# Nanobody variants against UPF0346 protein GTNG_1419

Target, UPF0346 protein GTNG_1419 from Geobacillus: MEKSFYRYLLRFRHGYEEDPVVRFANGAYDDHGFPKGSADYEELSGYLELNGDYLESMVIFDELWEQFLHET

Starting nanobody, numbered sequentially along the chain: QVQLVESGGGVVQTGDSLMLSCTVSGHDFRIEASGWFRQTPRKQREFVAAIRSIADSTIYGNSVKGRFTVSRDNAKNMVYLRMNSLKPEDTAVYFCAVQVVPGPQIRGPEDFDYWGQGTQVTVSS

The predicted pose of the binder on its target:
Amino acid sequence: MEKSFYRYLLRFRHGYEEDPVVRFANGAYDDHGFPKGSADYEELSGYLELNGDYLESMVIFDELWEQFLHET
Amino acid sequence: QVQLVESGGGVVQTGDSLMLSCTVSGHDFRIEASGWFRQTPRKQREFVAAIRSIADSTIYGNSVKGRFTVSRDNAKNMVYLRMNSLKPEDTAVYFCAVQVVPGPQIRGPEDFDYWGQGTQVTVSS
Repeated sequence: MEKSFYRYLLRFRHGYEEDPVVRFANGAYDDHGFPKGSADYEELSGYLELNGDYLESMVIFDELWEQFLHET
Repeated sequence: QVQLVESGGGVVQTGDSLMLSCTVSGHDFRIEASGWFRQTPRKQREFVAAIRSIADSTIYGNSVKGRFTVSRDNAKNMVYLRMNSLKPEDTAVYFCAVQVVPGPQIRGPEDFDYWGQGTQVTVSS
């Protein structure tokens, strides 16, 4: 049962290197400051806007967040 | 049943542009990714490009990056591949494919669930 967005995101780490979703997952994995235990959309969104150099666009985060909610 | 039909293939000259289309029909569930692969008689099927449902994120094979563009039109159930600056090395049968089983990974042909029959593209010197 996926109760953490971070754990859900880590499932996407493998694939083509240029895939923006793969880059997001690996960027978050490598980011020691990532709020790994957060289940709060506003906290995660705010963090990524300021610190998410590895995230190509916030639309990617928003759509992955919606998939996470529907799978849990 | 899901059906994929490619169109737009043909014979062109080096440097030309061509647009391939793929009609995706017969599905009643979300397409997670759409992609294009190509194959020549002497080689394994090569990844060309893909587009995810997630933010329409695009992925390109190294040999086509900067020259090809993948896109889709959900209202029309169409997937497109615009090919610019074509080279003789781009000569191949081009296949459209879709991933419908939810999964996080796009690694290669094994991750795609339905395939078209292919359309020939031939680029003359």

All structures are predictions, and every effect on binding is computed from them rather than measured.

## D28T/S53A/S57I

D28T/S53A/S57I outperforms the starting design in silico and becomes the baseline. The starting nanobody has no reliable placement, whereas this variant sets I57 of CDR2 against target P20 and I60. A53, also in CDR2, grazes target E63, and T28 in CDR1 makes no consistent contact. Exchanging a small polar serine for isoleucine beside nonpolar residues plausibly helps, although the replacements are not tested separately.

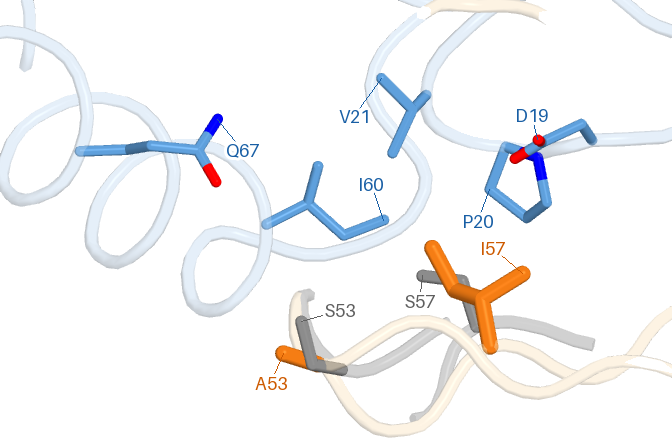
S57I and S53A near target P20, V21 and I60, with old side chains gray, new ones orange and target residues blue. Here and below, any dashes link polar atoms that lie close in one sampled model; the text follows the consensus of the predictions, so the two can differ.

## I57T/R107M

I57T/R107M is predicted to be deleterious and is set aside. The baseline rests I57 on target P20 and I60, and R107 of CDR3 on target Y16, but the variant cannot be placed with confidence. Threonine keeps isoleucine's branching with less nonpolar surface, which may weaken the CDR2 contact; methionine could also contribute.

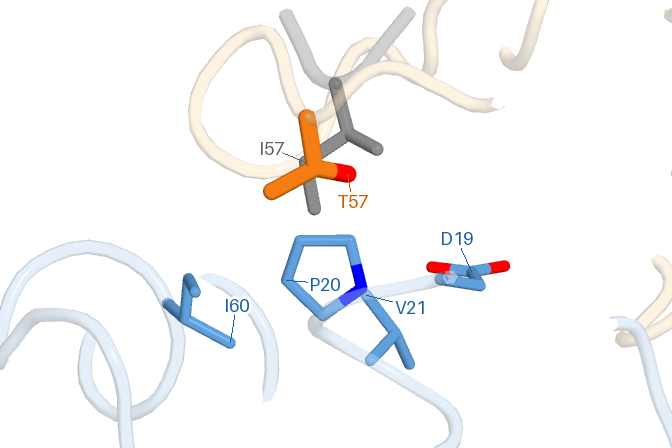
I57T with target D19, P20, V21 and I60.

## E32F/R52Y/I54K

With E32F/R52Y/I54K, the nanobody is far less likely to bind, by the model, and the baseline stands. In CDR2, R52 forms a salt bridge with target D19, and I54 nestles among target V21, I60, E63, L64 and Q67. Tyrosine cannot supply the charge pair, and lysine brings a charge into largely nonpolar surroundings. Either could explain the loss of a defined pose more readily than replacing E32, a CDR1 residue that only brushes target Q67.

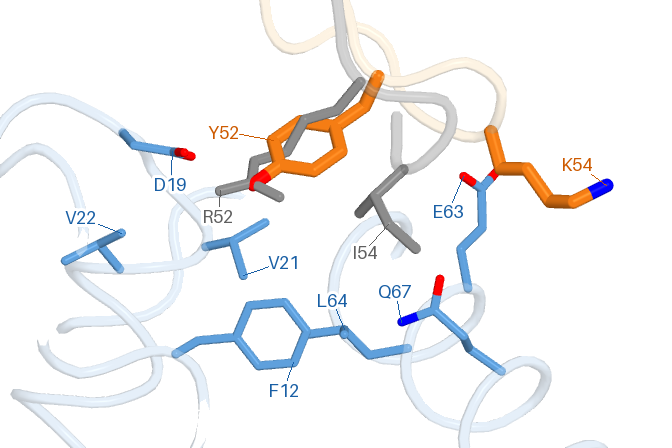
I54K and R52Y overlaid on the baseline pose, with target D19, V21, E63 and L64.

## E32S/I54Y/A55L

E32S/I54Y/A55L underperforms the baseline by a wide margin in silico and is discarded. No dependable complex emerges. Besides changing peripheral E32, the variant enlarges both I54 and A55, whose backbone hydrogen-bonds to target E63. Crowding where CDR2 approaches the target helix is a reasonable inference.

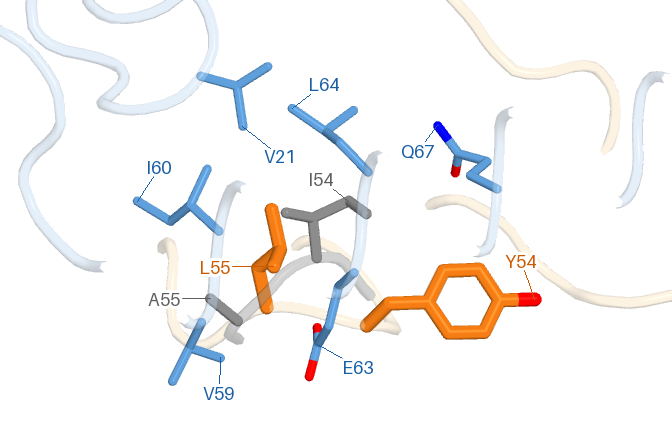
I54Y and A55L overlaid on the baseline pose, with target V59, I60, E63 and L64.

## A55D/I106P/R107S

A55D/I106P/R107S is predicted to be strongly deleterious, so the baseline is kept. The binding mode becomes uncertain. Aspartate would put a negative charge beside target E63. In CDR3, proline constrains the backbone where I106 skims target D19, and serine is probably too short to cover target Y16 as R107 does.

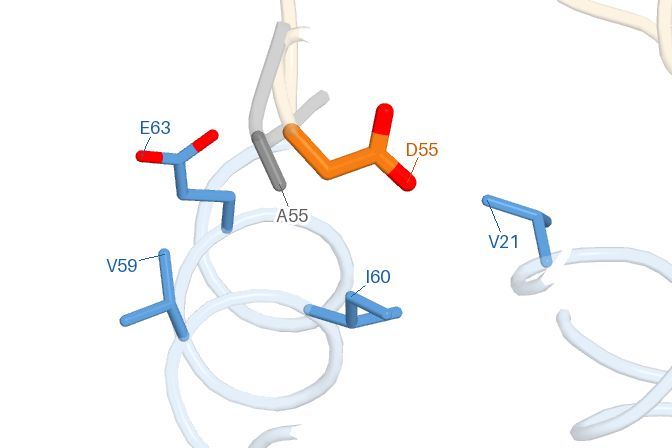
A55D overlaid on the baseline pose, with target V59, I60 and E63.

## E32Q/A55G

The model rates E32Q/A55G much less likely to bind, and it is not retained. Despite the small chemical changes, the pose is unresolved. Glycine can still form the backbone hydrogen bond that A55 makes to target E63, but it lacks the methyl group and may loosen CDR2. The effect of neutralizing E32 near target Q67 cannot be separated from this.

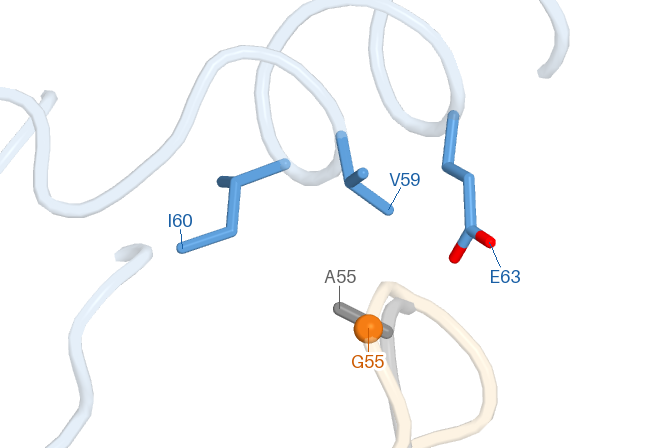
A55G with target V59, I60 and E63.

## I54E/I57H

In silico, I54E/I57H greatly underperforms the baseline, which remains in place. Both isoleucines flanking target I60 become polar, and the nanobody loses its defined placement. Glutamate at 54 would also approach the like charge of target E63. The result suggests that this patch prefers aliphatic partners.

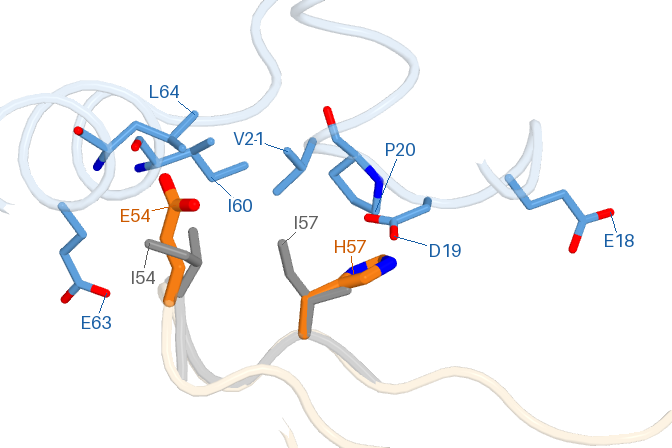
I54E and I57H overlaid on the baseline pose, with target P20, V21, I60 and E63.

## R52L/P104V

A strongly deleterious effect is predicted for R52L/P104V, and the variant is dropped. It yields no trustworthy pose. Leucine removes the salt bridge to target D19, while valine replaces the CDR3 proline that lies against target F12. Valine is also nonpolar, so any cost at 104 may reflect ring shape or loop rigidity.

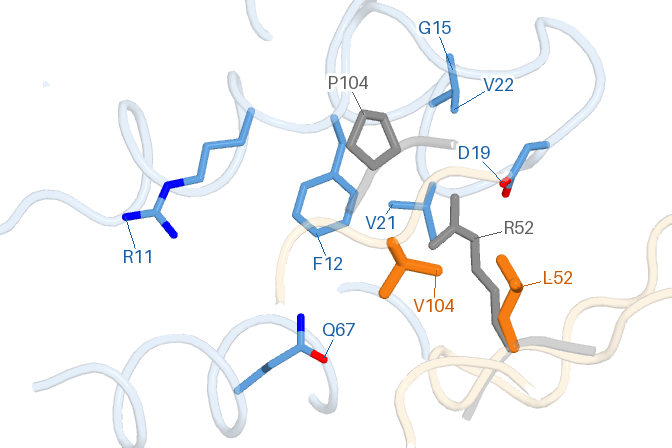
P104V and R52L overlaid on the baseline pose, with target F12, D19 and V21.

## A53D/G103V

A53D/G103V is predicted to be neutral and does not displace the baseline. The nanobody shifts: G103 of CDR3 only grazes target F12, but V103 meets target E63 and L64, and D53 has no regular contact. Framework F47 gains target Y16, R52 gains target V21, and Q105 hydrogen-bonds to the backbone of target R11. Meanwhile, I54 leaves target V21 and L64, and A55 loses its hydrogen bond. These gains and losses appear to cancel.

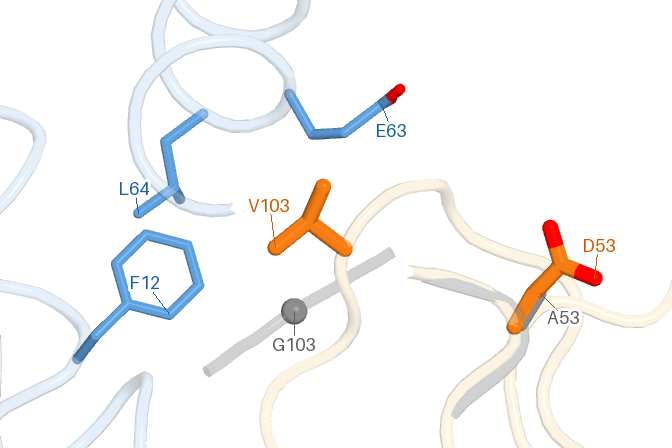
G103V and A53D with target F12, E63 and L64, the baseline nanobody overlaid on the variant's pose.

## E32Q/A55G/P102L

E32Q/A55G/P102L underperforms in silico and is not adopted. In CDR3, P102 contacts target Q67, and L102 additionally reaches target F12. Q32 hydrogen-bonds to target Q67 and R30 pairs with target E63. However, G55 makes only glancing contacts without the backbone hydrogen bond, I57 trades target I60 for D19, and I59 loses target D19. The deficit is smaller than for E32Q/A55G alone, suggesting that P102L partly offsets a poorly seated CDR2.

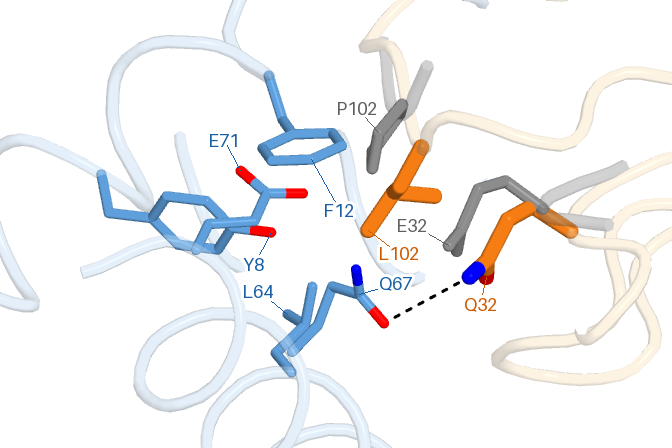
P102L and E32Q with target Y8, F12, L64 and Q67.

## I59A/G103F

By the model, I59A/G103F is far less likely to bind, leaving the baseline unchanged. No convincing pose is found. Alanine removes most of the CDR2 side chain that lies across target Y16 and D19, and phenylalanine adds a large ring near target F12, where glycine may allow a close approach.

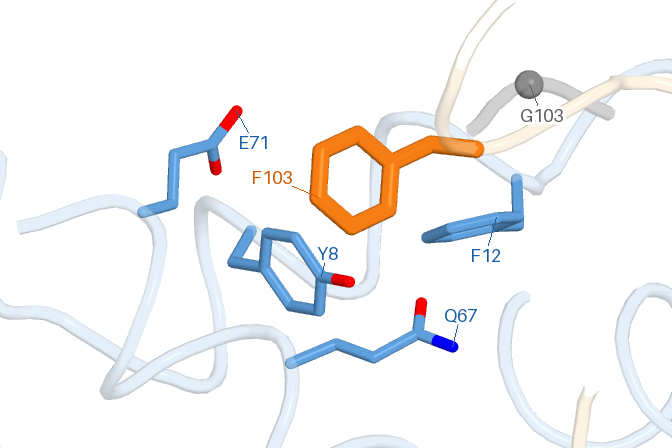
G103F with target Y8, F12 and Q67.

## V101E/P102L

V101E/P102L is predicted to be strongly beneficial and is carried forward as the baseline. L102 again bridges target F12 and Q67, while I54 gives up target V21. Neither valine nor glutamate at 101 engages the target consistently. Leucine's nonpolar contact with the aromatic ring is the likelier cause, in line with the preceding P102L variant, though an indirect effect of E101 remains possible.

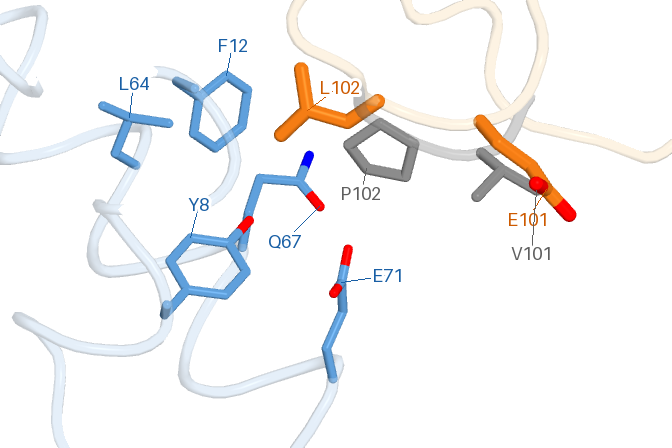
P102L and V101E with target Y8, F12, L64 and Q67.

## R30P/E32F/R107L/F112Y

R30P/E32F/R107L/F112Y makes the nanobody more likely to bind, by the model, and becomes the baseline. F32 lies against target Q67, which E32 and R30 only brush. L107 preserves the contact with target Y16, so a positive charge seems unnecessary there, and A55 gains target V59. P30 and Y112 have no persistent target contacts. Broader coverage of the helix may help, but no replacement can be credited individually.

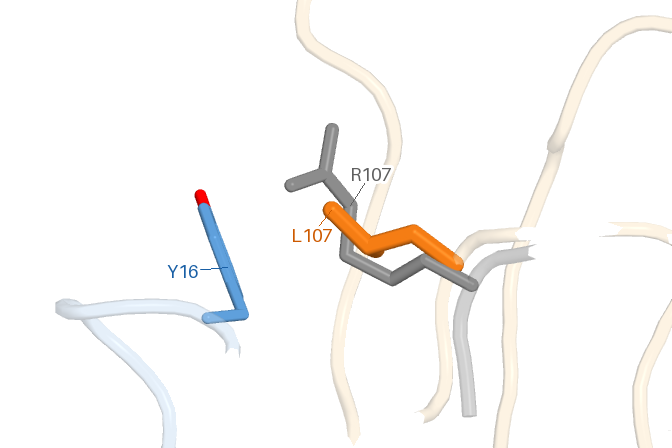
R107L with target Y16.

## I54V/A55G/I59N/G103L

I54V/A55G/I59N/G103L underperforms severely in silico and is rejected. The model no longer settles on a pose. Valine and glycine trim the CDR2 surface facing target V59, I60 and L64, asparagine makes the contact with target Y16 polar, and leucine adds bulk near target F12. Several small losses of fit may accumulate.

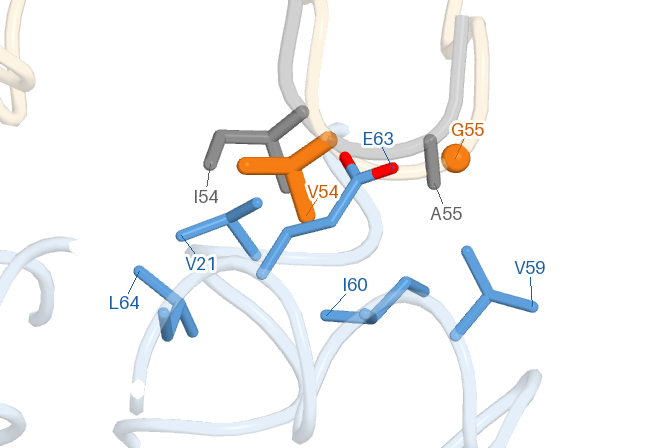
I54V and A55G with target V59, I60, E63 and L64.

## I57T/G103D

I57T/G103D is predicted to be highly deleterious, and the baseline holds. T57 still contacts target P20 and I60, and D103 grazes target F12 as glycine does. I54 regains target V21, while L102 loses target Q67. These modest changes do not explain the size of the effect, although greater polarity beside nonpolar residues may contribute.

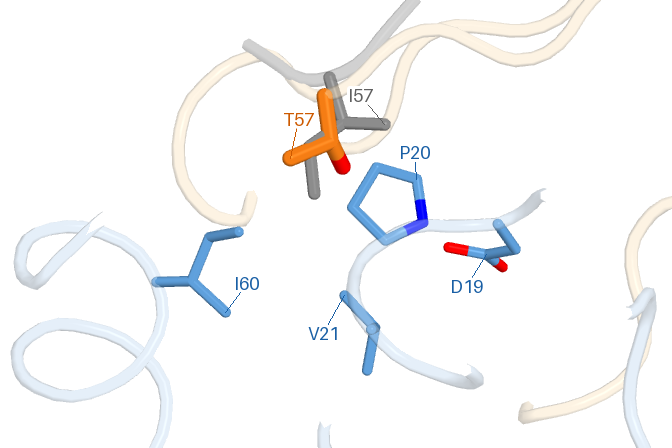
I57T with target D19, P20, V21 and I60.

## F32I/A55R

The F32I/A55R variant is much less likely to bind, by the model, and is not kept. Its placement is unreliable. Isoleucine removes the ring facing target Q67, and arginine introduces a long side chain where A55 fits against target V59 and I60. Target E63 offers an opposite charge, but there may be too little room to use it.

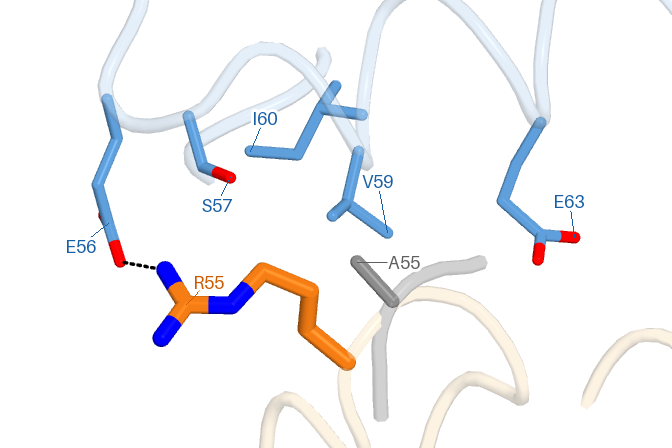
A55R with target E56, V59, I60 and E63.

## F32Q/A55G/Q105F

F32Q/A55G/Q105F underperforms the baseline in silico and is set aside. Q32 makes only light contact with target Q67. G55 retains the backbone hydrogen bond to target E63 but loses alanine's contacts with target V59 and I60. In CDR3, F105 lies along target H14 and G15 but cannot reproduce the hydrogen bond from Q105 to the H14 backbone. The added ring apparently does not compensate for these losses.

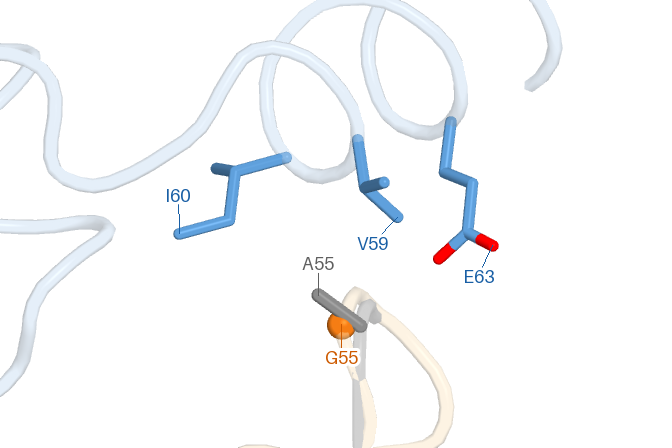
A55G with target V59, I60 and E63.

## F32S/R52L/A53S/I54L

For F32S/R52L/A53S/I54L the prediction is strongly deleterious, and the baseline is retained. No well-defined complex remains. The variant removes the ring at target Q67 and the salt bridge to target D19, adds a hydroxyl near target E63, and alters the branching beside target I60 and L64. The combination leaves open whether leucine alone would be tolerated at 54.

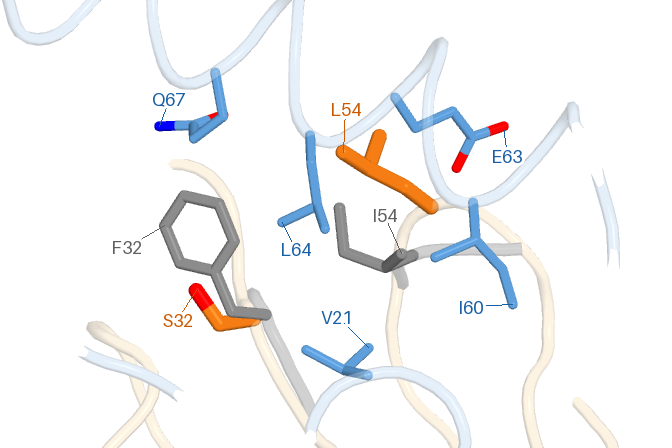
I54L and F32S overlaid on the baseline pose, with target I60, E63, L64 and Q67.

## Final design and target preferences

The best design carries D28T/R30P/E32F/S53A/S57I/V101E/P102L/R107L/F112Y. It far outperforms the starting nanobody in silico, and its interface is predicted with confidence.

Final sequence: QVQLVESGGGVVQTGDSLMLSCTVSGHTFPIFASGWFRQTPRKQREFVAAIRAIADITIYGNSVKGRFTVSRDNAKNMVYLRMNSLKPEDTAVYFCAVQVELGPQILGPEDYDYWGQGTQVTVSS

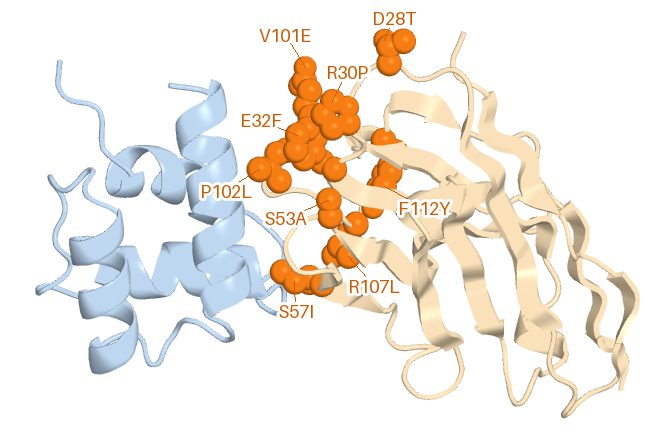
The final complex, with the target pale blue, the nanobody pale orange and side chains that differ from the start as orange spheres.

The predictions favor a compact, aliphatic CDR2: I54 against target I60, E63 and L64, I57 against target P20 and I60, and I59 across target Y16 and D19. Alanine suits position 55, fitting against target V59 and I60 while its backbone hydrogen-bonds to target E63. Positive side chains meet the target's acidic loop, with R52 pairing with target D19 and framework K65 with target E18.

In CDR3, the favored arrangement covers target F12 with L102 and P104, and target Y16 with L107. The backbone of L102 hydrogen-bonds to target R11, and the Q105 side chain to the backbone of target H14. L102 and the CDR1 ring of F32 both contact target Q67.

The predictions disfavor losing R52, placing polar or bulky residues at 54, making 57 polar, shortening 59, and giving 55 glycine or a larger side chain. Glycine is the safest choice at 103, where valine appears tolerated only with a shifted pose. Because every variant combines replacements, these position-level preferences remain inferences.